# Fitting an antibody Fv to a clostridial DUF2577 protein

A glutamate stands out in this site on the DUF2577 domain-containing protein from Clostridium, a charged residue among largely hydrophobic neighbours.

The target sequence: MSKITELVSEFKKRDNPNMVGNILGTTLSITPLKIGILLNEVILDSSNCFLCSNLIENYKRNAVMEIKDYSVECSATDGRGDTISNIHISTKTNYDTVITFKDILKIGDIVLLIPDYTGQTFFVLDKVVI

The starting Fv: VH: EVQLVQSGAEVKKPGSSVKVSCKASGGTYSNYLLSWVRQAPGQGLEWMGGYVSLYGKINYAQKFQGRVTITADESTSTAYMELSSLRSEDTAVYYCARIDLEIPEGFLPPTIKKDYWGQGTLVTVSS VL: DIQMTQSPSSLSASVGDRVTITCRASQSIVYYLNWYQQKPGKAPKLLIYDASKLLSGVPSRFSGSGSGTDFTLTISSLQPEDFATYYCQQSFILPRTFGQGTKLEIK

Predicted complex (target, then binder):
């Protein structure tokens, strides 16, 4: 009997096992994704573990950024080296922008995992600072 | 309180197999980790593999992949480790070790409630 | 595999001494490090997990610290029953790996 067949037989003996609720995991690898749970004895991967969009590197979101009450100082000289004074830069308050998420998830980060109803698939909701 | 009792010492010839048992007696606890660890004479500890009770998952150290088989029979509370194609360097004391986990409610990490070790099984491989 | 290197390999100390044993990992293991005690002819016993968390029943003179690659086990006031070999073990990834051990002897 193969080890895969033996493992499937064990799972069938436990068709309704005790399910782990919301748990913390440790990021062990990002590419490929690996998350450890239960003292890193169970390793989740991309087949059963899915990042929420806020944790995906280079994920992009369209947004409107409102910037209030900022000032810019600058100095300038003409081609003779004379200082140009009283330079004003107009501001506006709303900017259409694209937010790109970088360096969100790192090895060693602790993450909150939410299981689906089967207990075999997990969603990585966010990082937890503890 | 859990006690782990292992099968007795064995003397084996090179090329044969050995199967060591580890029987747990005392209370029942569904969230435990079981490990097989060996120690050659005068040497340190070496992790061979383990069993995660909650998911029935078995992990093997790659060094032993293909030679080691770990099984568990929950109905008799007995775990087994079988090592095949024995060599003289497999002479060691083989331990089963168990860690009982506590998973607190909320978003707290698992904690170790208690650890238990079997008495060890000496396996001697000689011609 | 992550190699674990302990220092020193052995040391001698007197009852009442403060003893420090160090453990270095070949890569970061965050804080996933365990400390075990083993007396001659006996099975190992877990003292500390996750670098600093003391198991119930382990005397408070034992403490652990460190993160990343460098970890320490400290016995604040050595007792006669503390003669043993001490092993660190990383629990960050599989396979679990142990340090080579530190033998603590009484003077």
């Amino acid at each position: 009997m193969s080890k895969i067949t033996e493992l499937v037989s064990e799972f069938k003996k436990r068709d309704n096992p005790n399910m782990v609720g919301n748990i913390l995991g440790t990021t062990l690898s990002i590419t490929p994704l690996k998350i450890g749970i239960l003292l890193n004895e169970v390793i989740l991967d991309s087949s059963n573990c899915f990042l929420c969009s806020n944790l995906i590197e280079n994920y992009k979101r369209n947004a409107v950024m409102e910037i209030k009450d900022y000032s810019v100082e600058c100095s300038a000289t003409d081609g003779r080296g004379d200082t140009i004074s009283n330079i004003h830069i107009s501001t506006k308050t709303n900017y259409d922008t694209v937010i790109t998420f970088k360096d969100i998830l790192k090895i060693g980060d602790i993450v909150l995992l939410i299981p689906d109803y089967t207990g075999q698939t997990f969603f990585v909701l966010d990082k937890v600072v503890i | 309180e859990v006690q782990l009792v292992q099968s007795g010492a064995e003397v084996k010839k090179p090329g044969s197999s050995v199967k060591v048992s580890c029987k747990a007696s005392g209370g029942t606890y569904s969230n435990y980790l079981l490990s097989w660890v060996r120690q050659a004479p005068g040497q340190g500890l070496e992790w061979m593999g383990g069993y995660v009770s909650l998911y029935g998952k078995i992990n093997y150290a790659q060094k032993f992949q293909g030679r080691v088989t770990i099984t568990a029979d929950e109905s008799t509370s007995t775990a087994y480790m079988e090592l095949s194609s024995l060599r003289s360097e497999d002479t060691a004391v083989y331990y089963c070790a168990r860690i009982d986990l506590e998973i607190p409610e909320g978003f707290l990490p698992p904690t170790i409630k208690k650890d238990y070790w079997g008495q060890g099984t000496l396996v001697t491989v000689s011609s | 595999d992550i190699q674990m290197t302990q220092s020193p390999s052995s040391l001698s100390a007197s009852v009442g001494d403060r003893v420090t044993i160090t453990c270095r990992a070949s890569q970061s293991i965050v804080y996933y490090l365990n400390w075990y005690q083993q007396k001659p002819g006996k099975a190992p016993k877990l003292l500390i997990y996750d670098a600093s968390k003391l198991l119930s029943g382990v005397p408070s003179r034992f403490s652990g610290s460190g993160s990343g690659t460098d970890f320490t086990l400290t016995i604040s006031s050595l007792q006669p029953e503390d003669f043993a070999t001490y092993y660190c073990q990383q629990s960050f990834i599989l396979p679990r790996t142990f340090g080579q051990g530190t033998k603590l002897e009484i003077k």

Numbering runs sequentially along each chain rather than by an antibody scheme, and binder residues are marked VH or VL. Every structure and outcome here comes from a computational model, so each is plausible but untested by experiment.

The glutamate, target Glu41, follows a loop of Leu38, Leu39 and Asn40. At the start, VL Arg96 forms a salt bridge with it and hydrogen-bonds to the loop's backbone. VH covers the loop's leucines and target Val42, while VL extends to target Thr26, Leu28 and Gly108.

## 1. VH p.Ser30Thr and VL p.Phe92Asn

This pair is predicted to diminish binding, so the starting design remains the running best. VH Ser30 in CDR-H1 has no lasting contact, whereas VL Phe92 in CDR-L3 lies against target Leu28 and hydrogen-bonds to Asn40 through its backbone. A small amide is plausibly a poor partner for leucine, but the variant cannot be placed reliably and neither mutation is isolated.

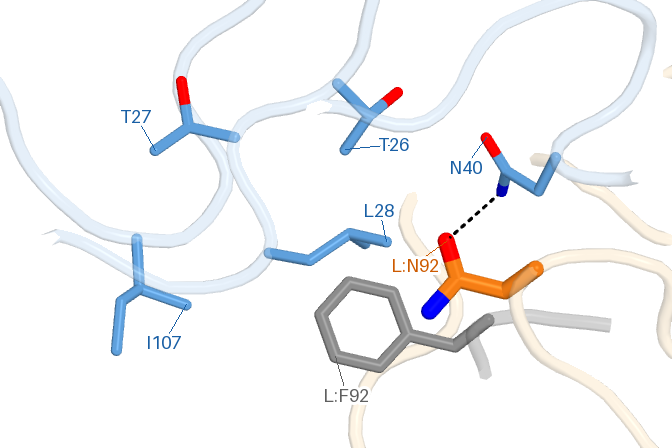
VL p.Phe92Asn near target Leu28, Asn40 and Ile107, with the old side chain gray, the new one orange and target residues blue. Dashes in these pictures mark polar contacts in a single prediction; the text counts only contacts that most of the models share.

## 2. VH p.Leu108Gly

This CDR-H3 mutation leaves the prediction essentially unchanged and is not kept. The leucine only grazes target Leu24, as does the glycine, suggesting that the side chain contributes little.

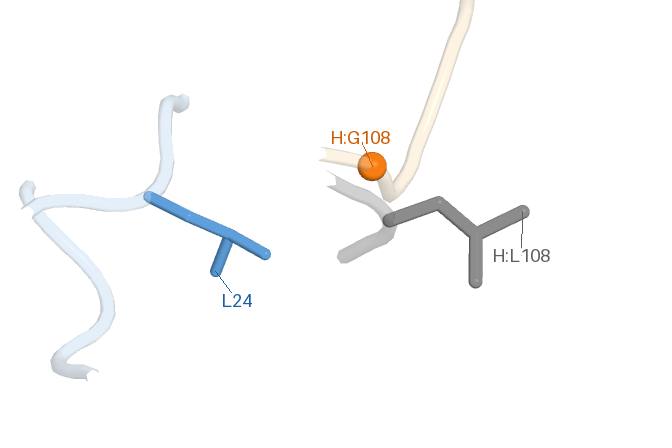
VH p.Leu108Gly beside target Leu24.

## 3. VH p.Leu54Pro and VL p.Phe92Asn

The combination is a predicted loss and is dropped. In the running best, VH Leu54 in CDR-H2 meets target Asn18 and Val20. Proline would shorten that reach and constrain the backbone, while the VL mutation again removes the ring from target Leu28. Without a dependable pose, either explanation is conjecture.

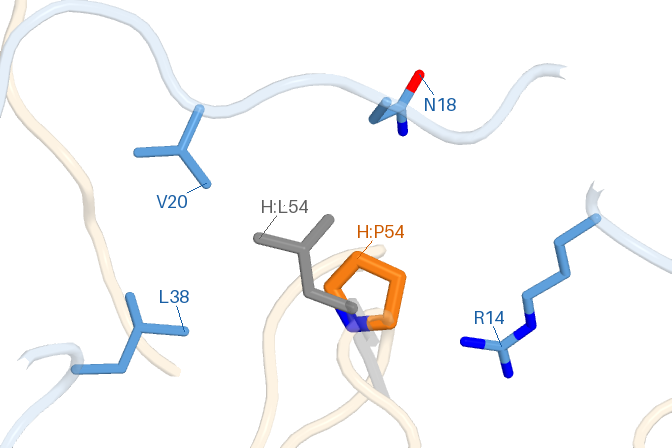
VH p.Leu54Pro laid onto the earlier design's pose, near target Asn18, Val20 and Leu38.

## 4. VL p.Ser91Thr

Threonine at this CDR-L3 position is computed to be about neutral, and serine stays. The hydrogen bond to target Asn40 comes from the binder's backbone and survives the added methyl group. Elsewhere, VH Leu54 loses touch with target Val20 at no evident cost.

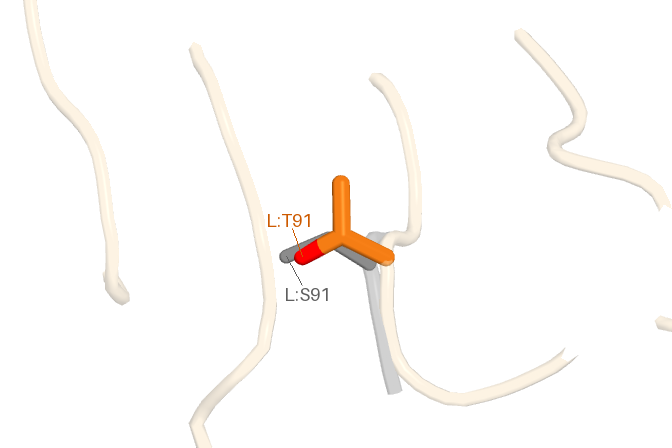
VL p.Ser91Thr, with no target residue close enough to be drawn.

## 5. VH p.Leu101Ile and VL p.Ile93Leu

With these swaps the modelled interface improves, giving a new running best. In CDR-H3, VH Leu101 touches target Leu38 and Leu39, while isoleucine here keeps only Leu39. In CDR-L3, VL Leu93 reaches target Leu28, where isoleucine has no stable contact. Moving a side chain's branch point alters its shape while preserving hydrophobicity, so a better fit is plausible. The pose also shifts, however, and neither mutation can take the credit alone.

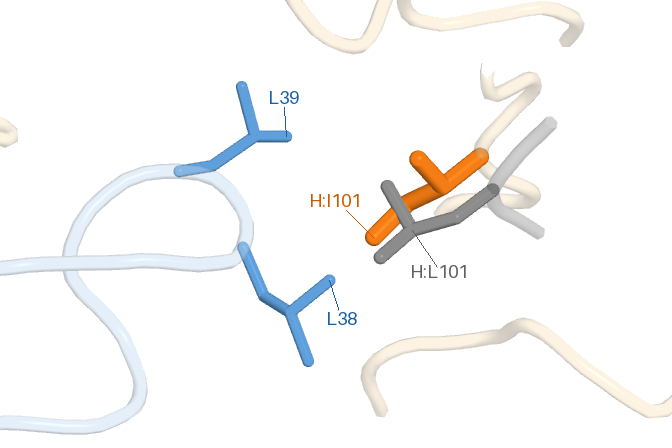
VH p.Leu101Ile with target Leu38 and Leu39.

## 6. VH p.Val52Asn

This CDR-H2 variant is level with the running best by the score and is set aside. Valine rests against target Glu41 and Val42, asparagine against Val42 alone. As the pose moves, VH Asn59 and VL Arg96 lose their hydrogen bonds to the backbone of target Glu41 and Leu39, respectively. New hydrophobic contacts may compensate: VH Ile101 with target Leu38, VH Ile103 with target Val20, and VL Phe92 with target Ile107.

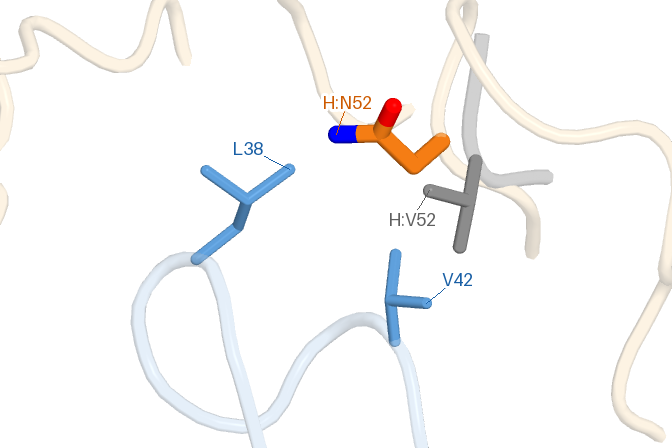
VH p.Val52Asn near target Leu38 and Val42, with the old binder laid onto the new pose.

## 7. VH p.Lys114Arg and VL p.Val30Leu

Together these are predicted to boost binding, and both are carried forward. VH position 114 in CDR-H3 makes no persistent target contact with either side chain. In CDR-L1, VL Val30 touches target Gly108, and the longer leucine adds Ile107, although VL Leu93 lets go of target Leu28. The extra hydrophobic reach is an attractive explanation, but an indirect effect of the arginine cannot be excluded.

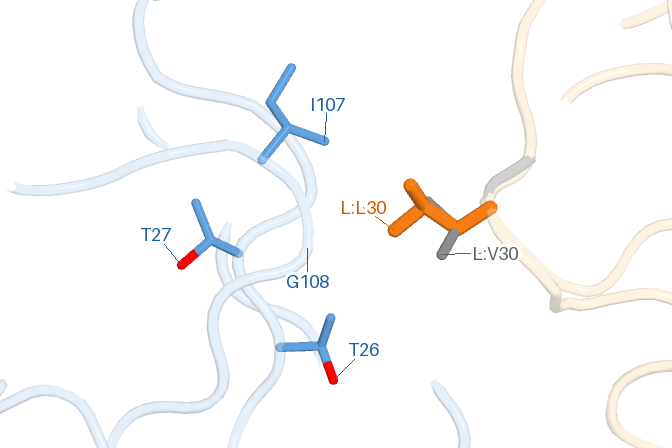
VL p.Val30Leu near target Ile107 and Gly108, with the old binder laid onto the new pose.

## 8. VH p.Gly56Asp and VL p.Phe92Leu

The modelled interface deteriorates sharply, and neither mutation is kept. VL Phe92 sits against target Leu28, whereas leucine merely brushes Leu28 and Asn40. VH position 56 in CDR-H2 has no regular partner before or after, though replacing glycine with aspartate adds charge and could strain the loop. Either mutation may be responsible, and a new contact between VH Pro109 and target Ile130 does not offset the loss.

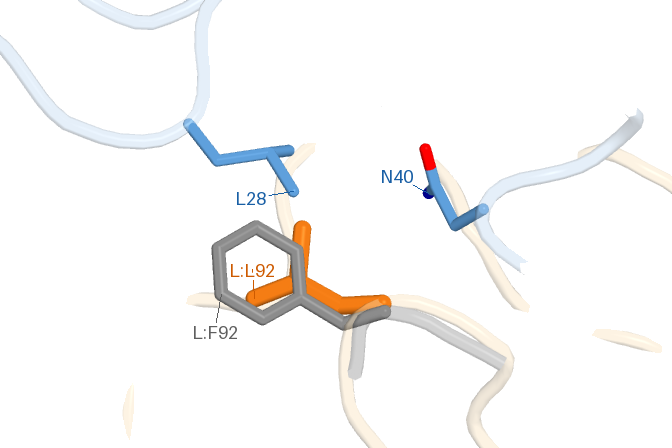
VL p.Phe92Leu with target Leu28 and Asn40.

## 9. VH p.Tyr55Leu and VL p.Leu30Gly

This variant is inferior by the score, so the running best stands. VH Tyr55 in CDR-H2 by now spans target Val20, Ile37, Leu38, Val42 and Phe122, of which leucine retains only Leu38 and Val42. Glycine at VL position 30 gives up target Ile107 and Gly108. Both mutations uncover hydrophobic surface, which probably outweighs the return of VL Leu93 to target Leu28.

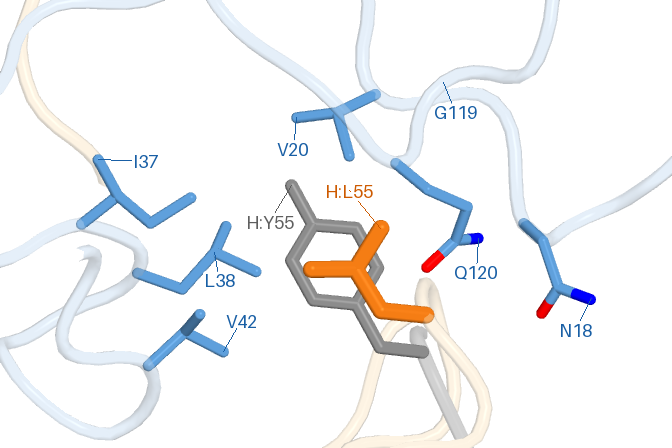
VH p.Tyr55Leu among target Val20, Ile37, Leu38 and Val42.

## 10. VL p.Ser91Ala

Alanine makes no appreciable difference to predicted binding and is not adopted. The backbone hydrogen bond to target Asn40 persists, and VL Leu93 regains target Leu28. Since serine, threonine and alanine behave alike, the main chain seems to do the work here.

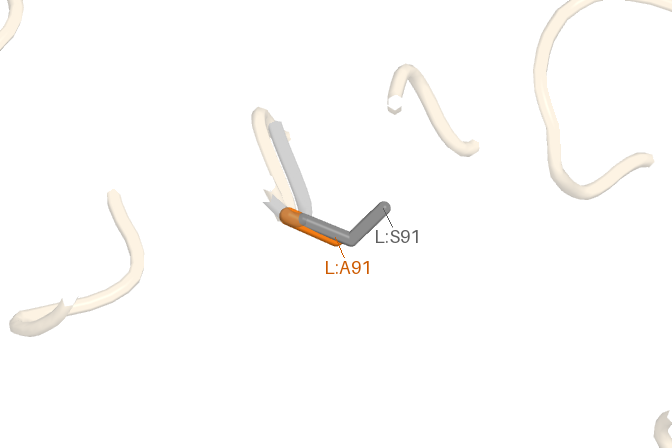
VL p.Ser91Ala, with no target residue near enough to appear.

## 11. VL p.Leu30Gln and VL p.Arg96Gly

The pair is computed to be strongly unfavorable and is discarded. The model finds no trustworthy placement, so only the old contacts guide us. Glycine in CDR-L3 cannot supply the arginine's salt bridge to target Glu41 or its hydrogen bonds to the backbone of Leu39 and Asn40. Glutamine, meanwhile, puts a polar group where leucine meets target Ile107. Both could contribute.

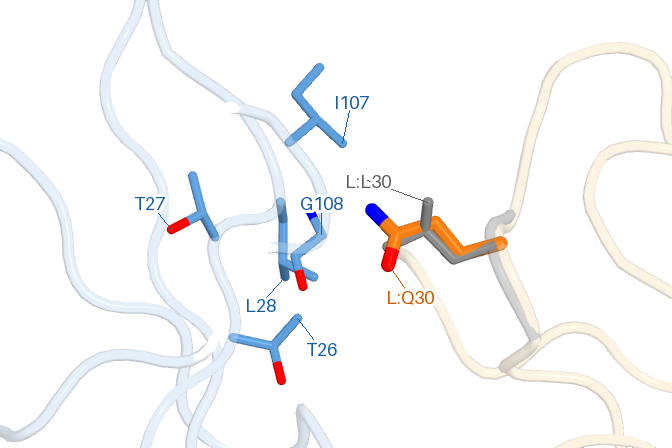
VL p.Leu30Gln laid onto the earlier design's pose, near target Ile107 and Gly108.

## 12. VH p.Ile103Leu and VL p.Arg96Gln

A large predicted loss follows, leaving the running best in place. VH Ile103 in CDR-H3 has only a glancing contact with target Leu38, which leucine does not maintain. VL Gln96 still hydrogen-bonds to target Glu41, but it is shorter than arginine and neutral, and both the salt bridge and the bonds to the Leu39 and Asn40 backbone disappear. That network looks like the greater sacrifice, although the variant does not isolate it.

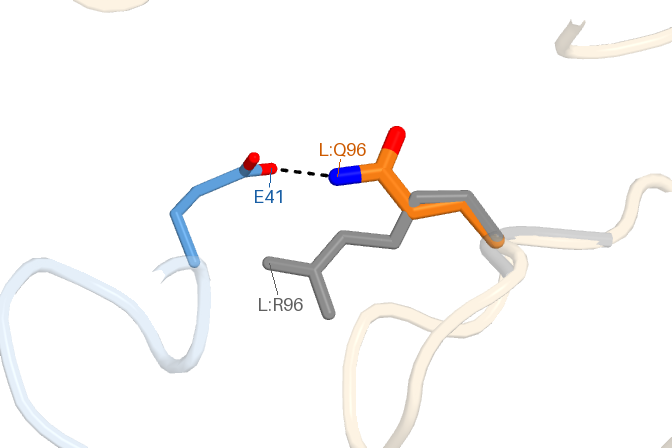
VL p.Arg96Gln beside target Glu41, with the old binder laid onto the new pose.

## 13. VH p.Leu33Val

This CDR-H1 mutation brings a predicted gain and joins the running best. Leucine contacts target Leu39 and Glu41, while valine keeps only Glu41. The gain belongs to this mutation, yet the contacts do not explain it. Perhaps the shorter side chain eases crowding beside the target loop.

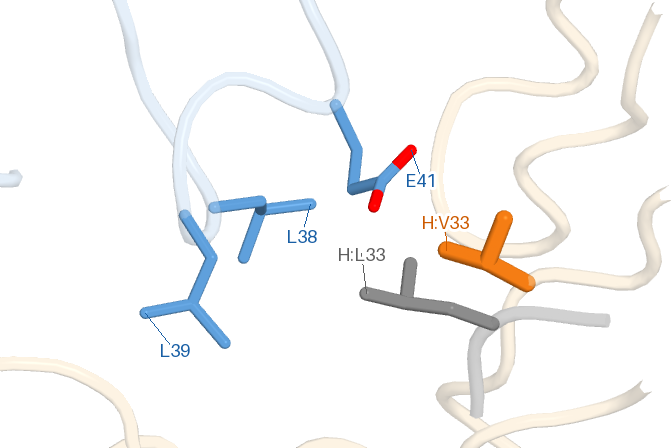
VH p.Leu33Val with target Leu38, Leu39 and Glu41.

## 14. VL p.Tyr32Leu

Leucine at this CDR-L1 position is computed to be unfavorable, so tyrosine is retained. The tyrosine hydrogen-bonds to target Thr26 and lies against both Thr26 and Asn40, whereas leucine only skims Asn40. This polar patch appears to suit a long, flat side chain tipped with a hydroxyl. VH Pro109 picks up target Ile130, again without making up the difference.

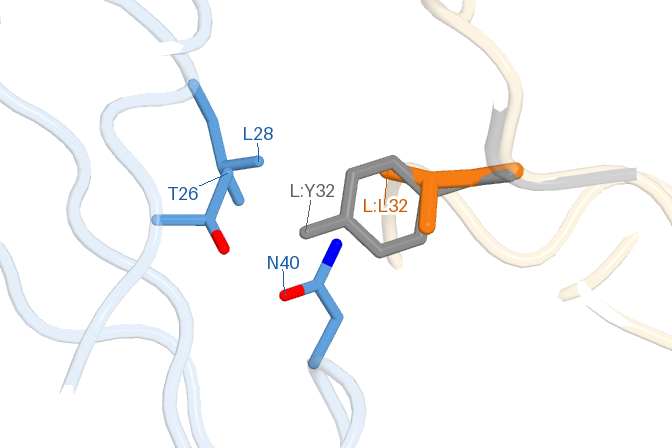
VL p.Tyr32Leu with target Thr26, Leu28 and Asn40.

## The final design

The overall best is variant 13, carrying VH p.Leu33Val, p.Leu101Ile and p.Lys114Arg with VL p.Val30Leu and p.Ile93Leu. It is far superior to the start by the score, though confidence in its predicted interface is moderate.

Its sequence: VH: EVQLVQSGAEVKKPGSSVKVSCKASGGTYSNYVLSWVRQAPGQGLEWMGGYVSLYGKINYAQKFQGRVTITADESTSTAYMELSSLRSEDTAVYYCARIDIEIPEGFLPPTIKRDYWGQGTLVTVSS VL: DIQMTQSPSSLSASVGDRVTITCRASQSILYYLNWYQQKPGKAPKLLIYDASKLLSGVPSRFSGSGSGTDFTLTISSLQPEDFATYYCQQSFLLPRTFGQGTKLEIK

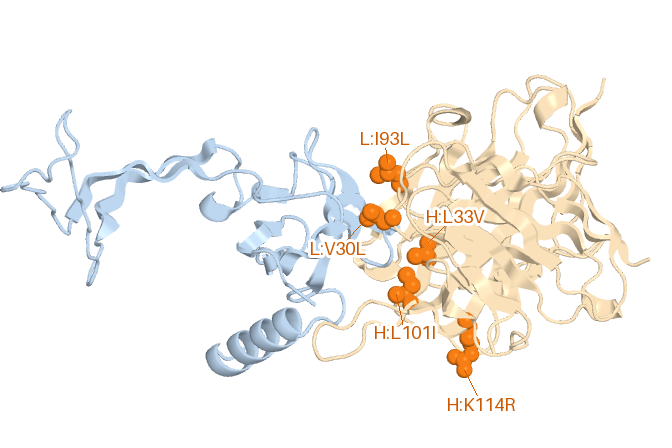
The final complex, with the target pale blue, the binder pale orange and side chains that differ from the start as orange spheres.

## What this target wants

At the polar centre, the predictions favor arginine at VL 96, which pairs with target Glu41 while holding the backbone of Leu39 and Asn40. VH Asn59 bonds to the backbone of target Glu41, and the main chain of VL 91 and 92 engages target Asn40. Serine, threonine or alanine serves at VL 91.

Around that centre, they favor aromatic side chains: VH Tyr55 over the hydrophobic patch around target Leu38 and Val42, VL Tyr32 at target Thr26, and VL Phe92 at target Leu28. Aliphatic residues complete the fit, with VL Leu30 reaching target Ile107, VH Ile101 covering target Leu38 and Leu39 in the final model, and valine preferred to leucine at VH 33.

The predictions argue against removing the charge at VL 96, trading those rings for smaller side chains, or putting glycine or glutamine at VL 30. Of these warnings, only the one for VL Tyr32 rests on a lone mutation, and the others are inferred from pairs.